The target is a DUF922 domain-containing protein from an unclassified Pseudoalteromonas.

Target sequence: MRYLIFLLFSFSLHAQLVIDETTQNYAVSADAPDGLLHALDSASPVKRDNKVVHGYTYYDIRWQFWFDSKSRQCDINKVTTTLELEYTLPQLTDSTESVKKAWSQWFSFLAEHEHEHGRMIKAMAQRIDEQLEAIPELGSCRVIEQQAALIGNALKQELAQQLQAYDEQTNHGRTEKAWLVDHL

Starting binder sequence: VRASEGSTVLELSEADYRRLKAEYDRLRSQPFLPIRMVFPPQPDRRGRIRYYAVVSPFDPDNRVD

Computed backbone of the complex, before any changes:
Amino acid sequence: MRYLIFLLFSFSLHAQLVIDETTQNYAVSADAPDGLLHALDSASPVKRDNKVVHGYTYYDIRWQFWFDSKSRQCDINKVTTTLELEYTLPQLTDSTESVKKAWSQWFSFLAEHEHEHGRMIKAMAQRIDEQLEAIPELGSCRVIEQQAALIGNALKQELAQQLQAYDEQTNHGRTEKAWLVDHL
Amino acid sequence: VRASEGSTVLELSEADYRRLKAEYDRLRSQPFLPIRMVFPPQPDRRGRIRYYAVVSPFDPDNRVD
Repeated sequence: MRYLIFLLFSFSLHAQLVIDETTQNYAVSADAPDGLLHALDSASPVKRDNKVVHGYTYYDIRWQFWFDSKSRQCDINKVTTTLELEYTLPQLTDSTESVKKAWSQWFSFLAEHEHEHGRMIKAMAQRIDEQLEAIPELGSCRVIEQQAALIGNALKQELAQQLQAYDEQTNHGRTEKAWLVDHL
Repeated sequence: VRASEGSTVLELSEADYRRLKAEYDRLRSQPFLPIRMVFPPQPDRRGRIRYYAVVSPFDPDNRVD
């Protein structure tokens, strides 16, 4: 019960960075391990240039400036940074014990690869929130909004480069054992 | 309120907020949803919760694998 009390206080005072983090699953089943890769490829909702993607991470970082409309100056009440973060991952259903065993030896590596994307994204969303909150209240609200766009968009571009570098360095997780084919 | 480029902020009654959030949660499992929403609670100057939806277009380039 004490953790419920902490959660209530955290929401009220912590909400400078707002994160909506979810997972969407797609169902996979197979009768034997040697059919599992085909079942996974067939079930995946994402295909790219004749290659099937078995997991991915969607992200969207935005910000909002809340100001007092009665003020003669740009009187910023609050800056909110919002992150929508959505993982798409397979979920094993109605399968034999041998398939469950093969799945259990592989799936956590796929999930960890996508969750590493999520950690990098959350870290950058936090940096964006901190830098936007640090913008001096000098000049008009329009000037401050323009500074926020320069800062936020530059950091989002840096994030995109970091995510790309991670996927290039890991061969989209293959060096991290995230590819089912390497466990069969 | 001024939002990042491409975003729209809707201030809602509590009833409309709950209804819109429930409908979004139902629809977000569908592929190719053209918009995304975040529902941050924001206190007003008196500490009352204000109800907002931040609405943005879906950007398929924001996917990594």

Every structure and every effect on binding described here is a computed prediction rather than a measurement.

The Asp65→Val variant is predicted to bind far worse than the starting design, our initial reference. Asp65, the binder's C-terminal residue, forms a salt bridge with target Arg48, rests against Val53 and hydrogen-bonds to His172 and, through its backbone, His113. Valine yields no reliable pose, so we can only infer that a branched hydrocarbon suits these polar surroundings poorly.

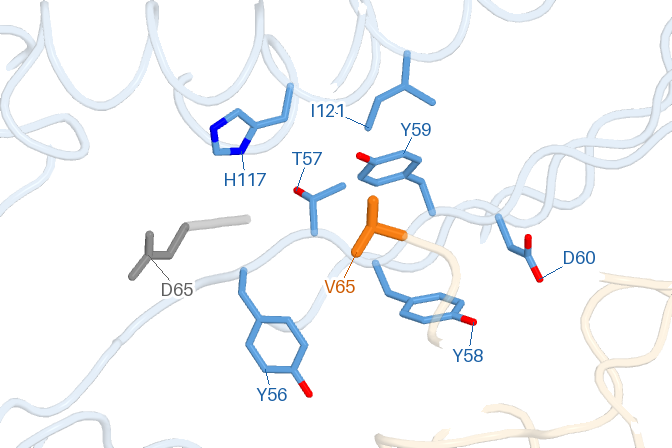
Asp65→Val overlaid on the earlier pose near target Tyr56, Thr57 and His117, with the old side chain gray, the new one orange and target residues blue. Each close-up shows one of several predicted models, with close polar atoms joined by dashes; the text goes by what most predictions agree on, which may be fewer bonds.

Carrying Asp65→Lys, the binder is expected to bind far worse than the reference, and its placement is again uncertain. Lysine is polar, but it is long and would bring a positive charge toward target Arg48. Either feature could be the problem, and Asp65 stays.

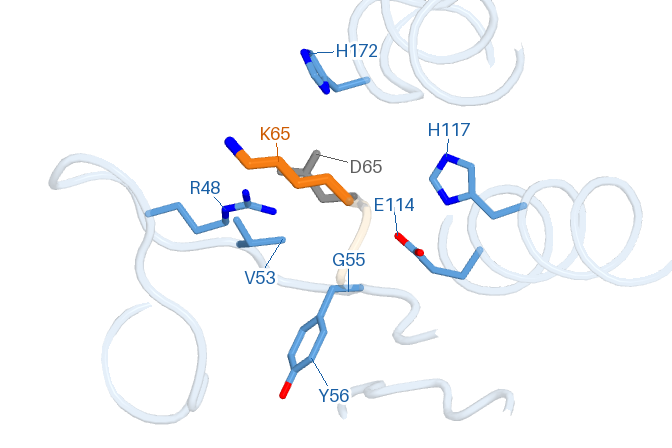
Asp65→Lys with target Arg48, Val53, Glu114 and His172.

Swap in Asn62→Gln and the prediction is a much weaker binder. Asn62, in the binder's C-terminal loop, lies against target Tyr58 and Tyr59, and both its main chain and its side chain hydrogen-bond to the Tyr59 backbone. The variant has no dependable pose, but an extra methylene would plausibly push the amide out of register.

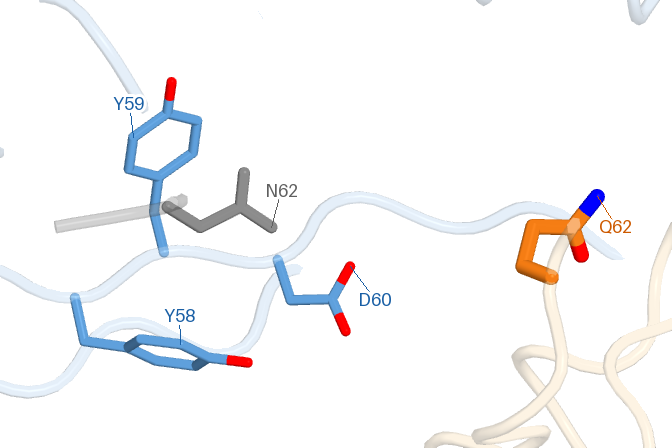
Asn62→Gln overlaid on the earlier pose beside target Tyr58, Tyr59 and Asp60.

The Arg28→Lys variant binds far worse in the model, with no settled position on the target. From the binder's helix, Arg28 forms salt bridges with target Asp20 and Glu84. Lysine keeps the charge, so the likely loss is the reach and breadth of the guanidinium group, which can span neighboring carboxylates.

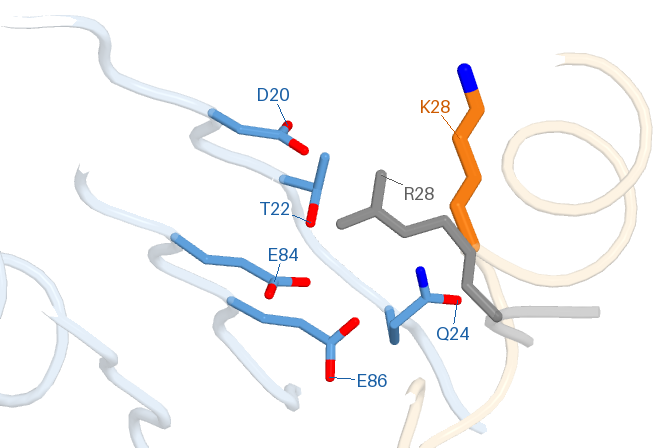
Arg28→Lys overlaid on the earlier pose near target Asp20, Glu84 and Glu86.

With Phe58→Asp, predicted binding falls far below the reference. The binder's Phe58 sits in a loop and leans on the target's Tyr58. No trustworthy complex emerges, presumably because a small, charged side chain cannot replace that aromatic packing.

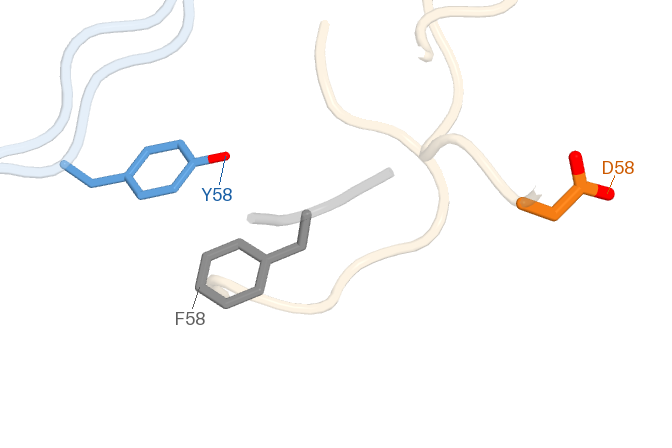
Phe58→Asp overlaid on the earlier pose next to target Tyr58.

Put in Gly6→Tyr and the binder ends up much weaker in the prediction, without a clear pose. Gly6, in the binder's N-terminal loop, only grazes target Arg62, so lost contacts explain little. The loop may need glycine's backbone freedom, or may lack room for a ring.

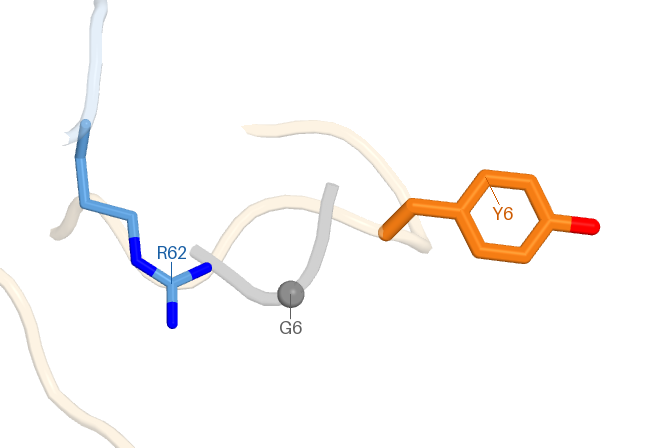
Gly6→Tyr overlaid on the earlier pose near target Arg62.

The Ser7→Asp variant is also predicted to bind far worse. Binder Ser7 makes only a glancing contact with target Arg62. An aspartate might seem a natural partner for that arginine, yet the variant cannot be placed reliably, and the contacts do not say why.

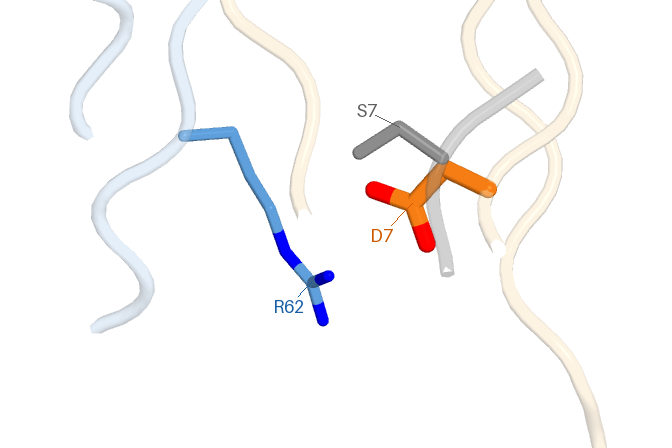
Ser7→Asp overlaid on the earlier pose near target Arg62.

Carrying Asn62→Ser, the binder is computed to bind far worse than the reference, and its pose is unresolved. Serine can hydrogen-bond, but may be too short to reach the backbone of target Tyr59. Together with the glutamine result, this suggests that the site favors asparagine's particular length and shape.

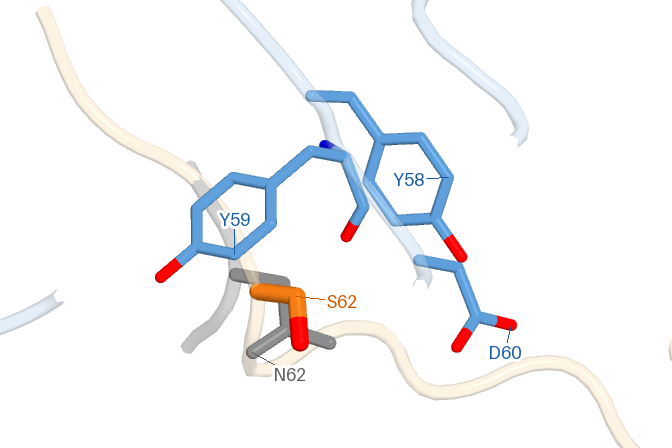
Asn62→Ser beside target Tyr58, Tyr59 and Asp60.

Swap in Arg63→Lys and we have a weaker binder, by prediction. Arg63, in the binder's C-terminal loop, lies against target Tyr56 and Tyr58 without forming a salt bridge. The lysine variant has no firm pose. Keeping the charge is evidently not enough, and the position may depend more on how its side chain packs.

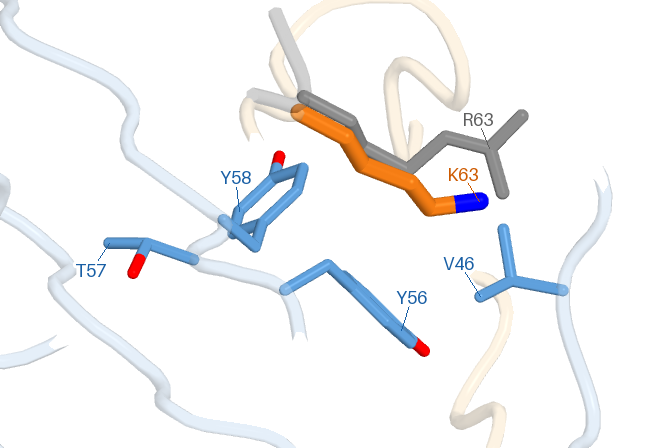
Arg63→Lys with target Val46, Tyr56, Thr57 and Tyr58.

The Pro34→Ala variant is expected to bind far worse, and it too lacks a convincing pose. Binder Pro34 makes no consistent contact with the target, so the contacts offer no explanation. Its rigidity may shape the loop leading to binder Arg36, which pairs with target Glu84 and Glu86. The starting design remains the reference.

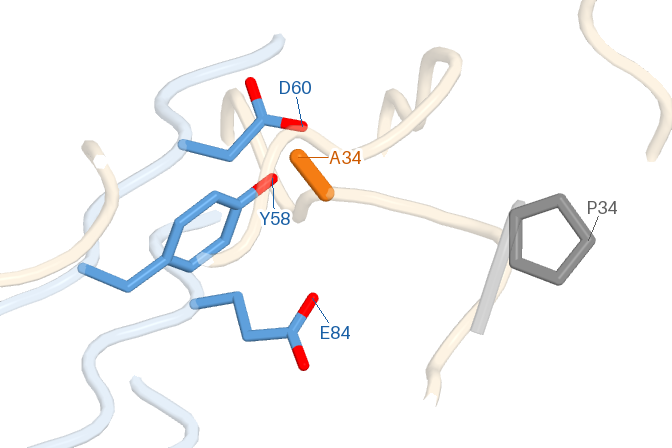
Pro34→Ala overlaid on the earlier pose near target Tyr58, Asp60 and Glu84.

With Ser56→Tyr, the binder is predicted to bind far better than the reference. Ser56, on the binder's third strand, touches and hydrogen-bonds to target Arg62. Tyrosine gives up that bond but packs against both Asp60 and Arg62 and hydrogen-bonds to Glu84. A ring tipped with a hydroxyl seems well suited to covering this charged stretch of sheet while still offering a polar partner. Elsewhere, binder Arg2 gains packing on target Cys141, binder Pro40 on Thr82, and binder Asp65 on the target's own Tyr56. This design becomes the reference.

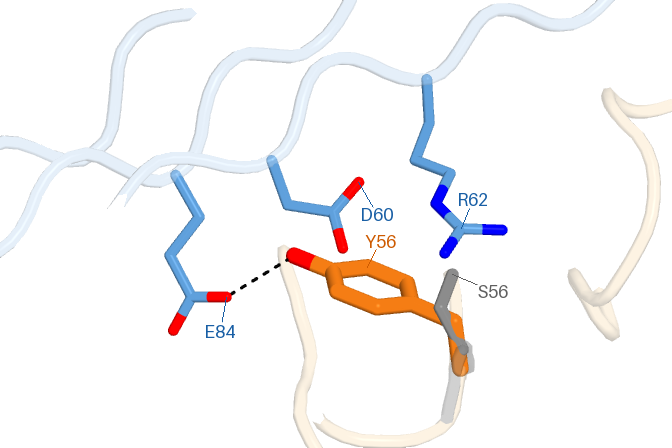
Ser56→Tyr with target Asp60, Arg62 and Glu84.

Add Arg63→Ile and the modelled binder ends up stronger. Where arginine lay against target Tyr56 and Tyr58, isoleucine packs on Tyr56 alone, so the gain does not come from touching more residues. A compact hydrophobic side chain may sit better on that ring than flexible arginine or lysine, and it removes a positive charge near target Arg48. Ile63 joins Tyr56 in the reference.

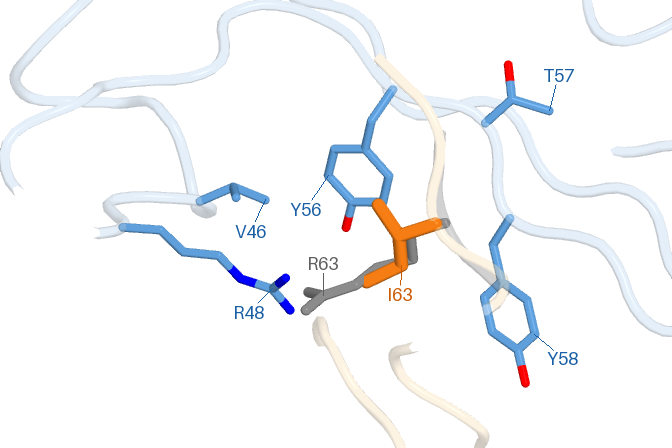
Arg63→Ile with target Val46, Arg48, Tyr56 and Tyr58.

The Ala3→Gly variant binds worse, according to the prediction. Binder Ala3 only brushes target Trp63, Gln64 and Glu145, and glycine loses the touch on Glu145. Binder Arg2 also comes off target Cys141, and binder Val9 off Trp66. Ala3 lies between Arg2 and Ser4, which pair with the target's backbone at Phe65 and Trp63, so added flexibility probably loosens this segment. Alanine stays.

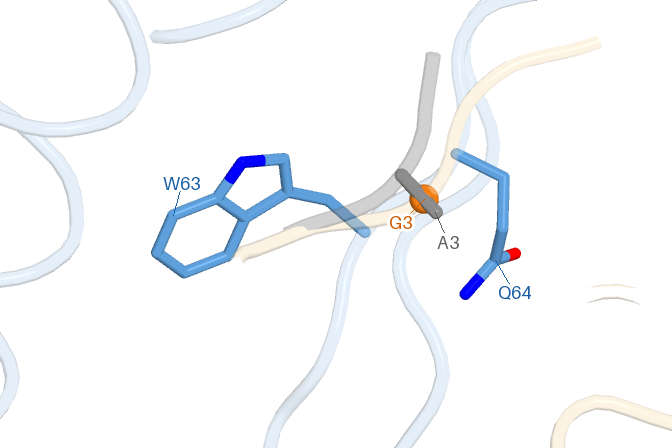
Ala3→Gly beside target Trp63 and Gln64.

Carrying Pro40→Phe, the binder is expected to bind better than the reference. On the binder's second strand, proline packs only on target Thr82, whereas phenylalanine also reaches Val18, Trp66 and Thr80. The ring appears to fill a largely nonpolar patch that proline leaves uncovered. Binder Ser7 and Val54 gain packing on target Arg62, and binder Val38 on Asp20, while binder Val9 loses its contact with Trp66 and binder Gln42 its hydrogen bond to Lys78. Phe40 is carried into the new reference.

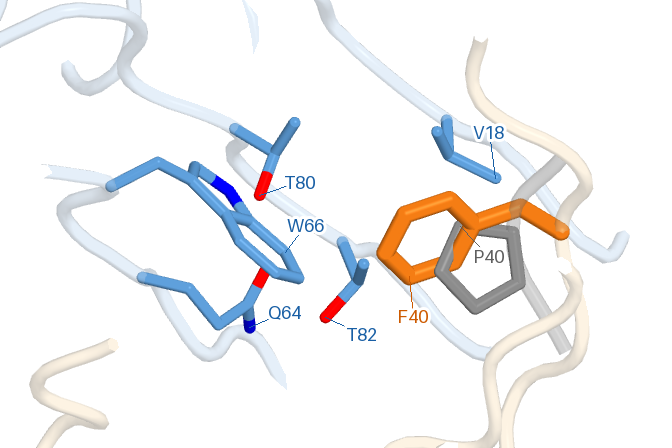
Pro40→Phe with target Val18, Trp66, Thr80 and Thr82.

Swap in Asp65→Asn and predicted binding is about the same as the reference. By now Asp65 no longer forms its salt bridge with target Arg48, and it still sits near the like-charged Asp167. Asparagine removes that side-chain repulsion, keeps the contact with Val53, adds one with target Tyr56, and hydrogen-bonds through its backbone to His113 and His172. Set beside valine and lysine, this suggests that small size and polarity matter more than charge, although those were tested on the starting design. The reference keeps Asp65.

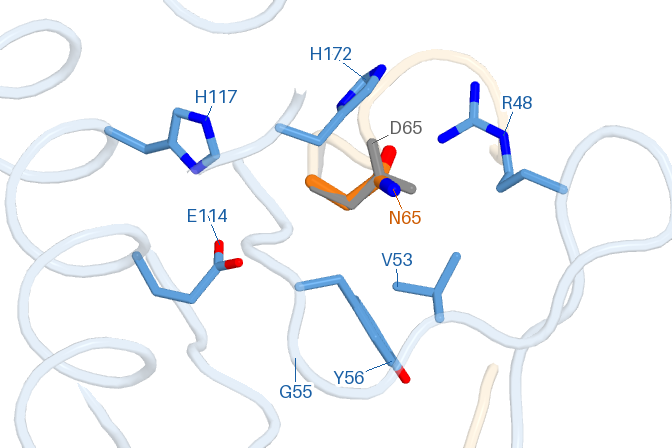
Asp65→Asn with target Arg48, Val53, Tyr56 and His172.

The Val64→Phe variant binds about equally in the model. Binder Val64 pairs its backbone with target Thr57 and packs against Thr57, His117 and Leu163. Phenylalanine preserves the backbone bond and the contacts with His117 and Leu163, trading packing on Thr57 for Tyr59 and Ala160. Binder Arg45 also gains a contact with target Asp68, and the backbone of binder Asp65 a hydrogen bond to Asp167. The pocket seems to accept a larger hydrophobic group without rewarding it, and Val64 stays.

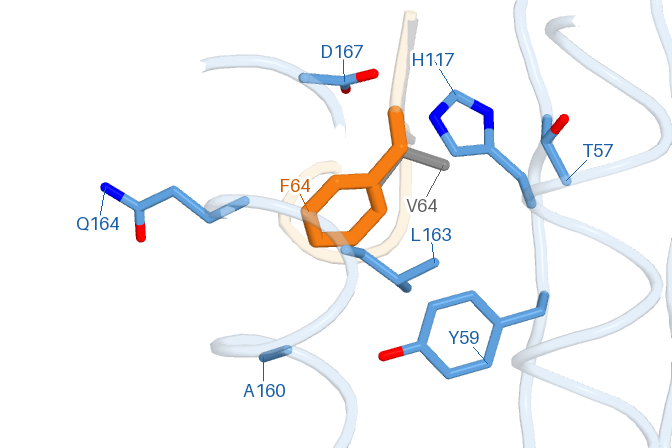
Val64→Phe with target Thr57, Tyr59, His117, Ala160 and Leu163.

With Glu5→Leu, the binder is predicted to bind much like the reference. Binder Glu5 hydrogen-bonds to target Arg62 through its backbone, and leucine does the same, which probably explains why the side chain matters so little. The mutation is not kept.

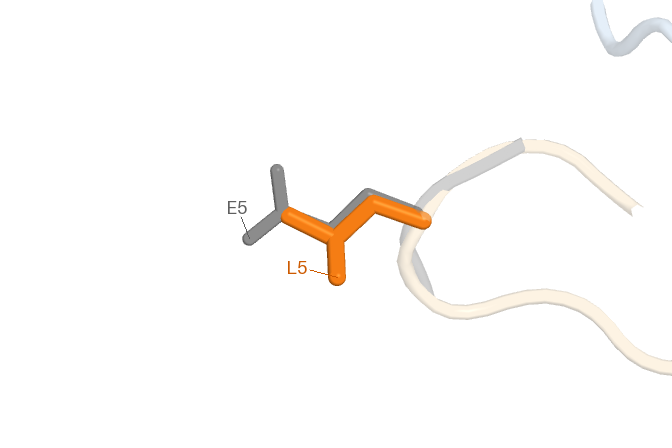
Glu5→Leu, with no target residue close enough to be drawn.

The best design overall is Ser56→Tyr/Arg63→Ile/Pro40→Phe. It has a confidently modelled interface and is predicted to bind far better than the starting design.

Final binder sequence: VRASEGSTVLELSEADYRRLKAEYDRLRSQPFLPIRMVFFPQPDRRGRIRYYAVVYPFDPDNIVD

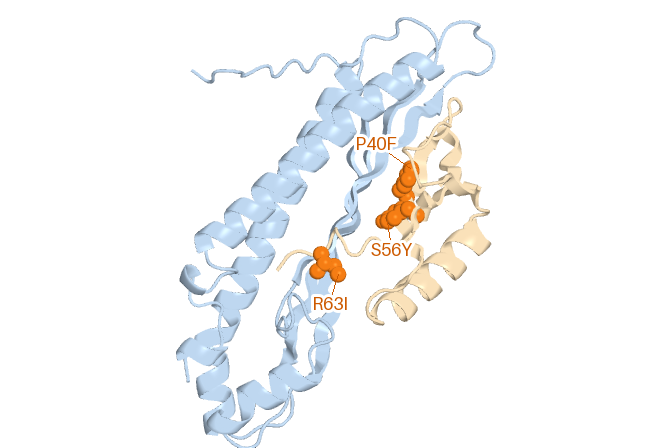
The final complex, with the target pale blue, the binder pale orange and the side chains that differ from the start as orange spheres.

The predictions favor a binder that covers the target's sheet with large side chains and pairs with its backbone through both termini. On the sheet, they favor tyrosine at binder position 56, over target Asp60 and Arg62 and bonded to Glu84, and phenylalanine at 40, on the patch around target Val18 and Trp66. The target's acidic cluster of Asp20, Glu84 and Glu86 is met by binder Arg28, which lysine does not replace, and by Arg36, which was never varied.

Toward the binder's C-terminus, the preference is for phenylalanine at 58 against target Tyr58, asparagine at 62 for the backbone of target Tyr59, and a compact hydrophobic residue at 63 against target Tyr56. Position 64 takes either valine or phenylalanine, and 65 a small polar residue, aspartate or asparagine. At the N-terminus, binder Arg2 and Ser4 supply the backbone pairing, while position 5 tolerates glutamate or leucine.

The predictions argue against changing the length of binder Asn62, putting lysine at 28, 63 or 65, or placing valine at 65 or aspartate at 58. They also favor keeping binder Ala3, Gly6, Ser7 and Pro34, where the substitutions tried all lower predicted binding even though these residues had little or no contact with the target when tested.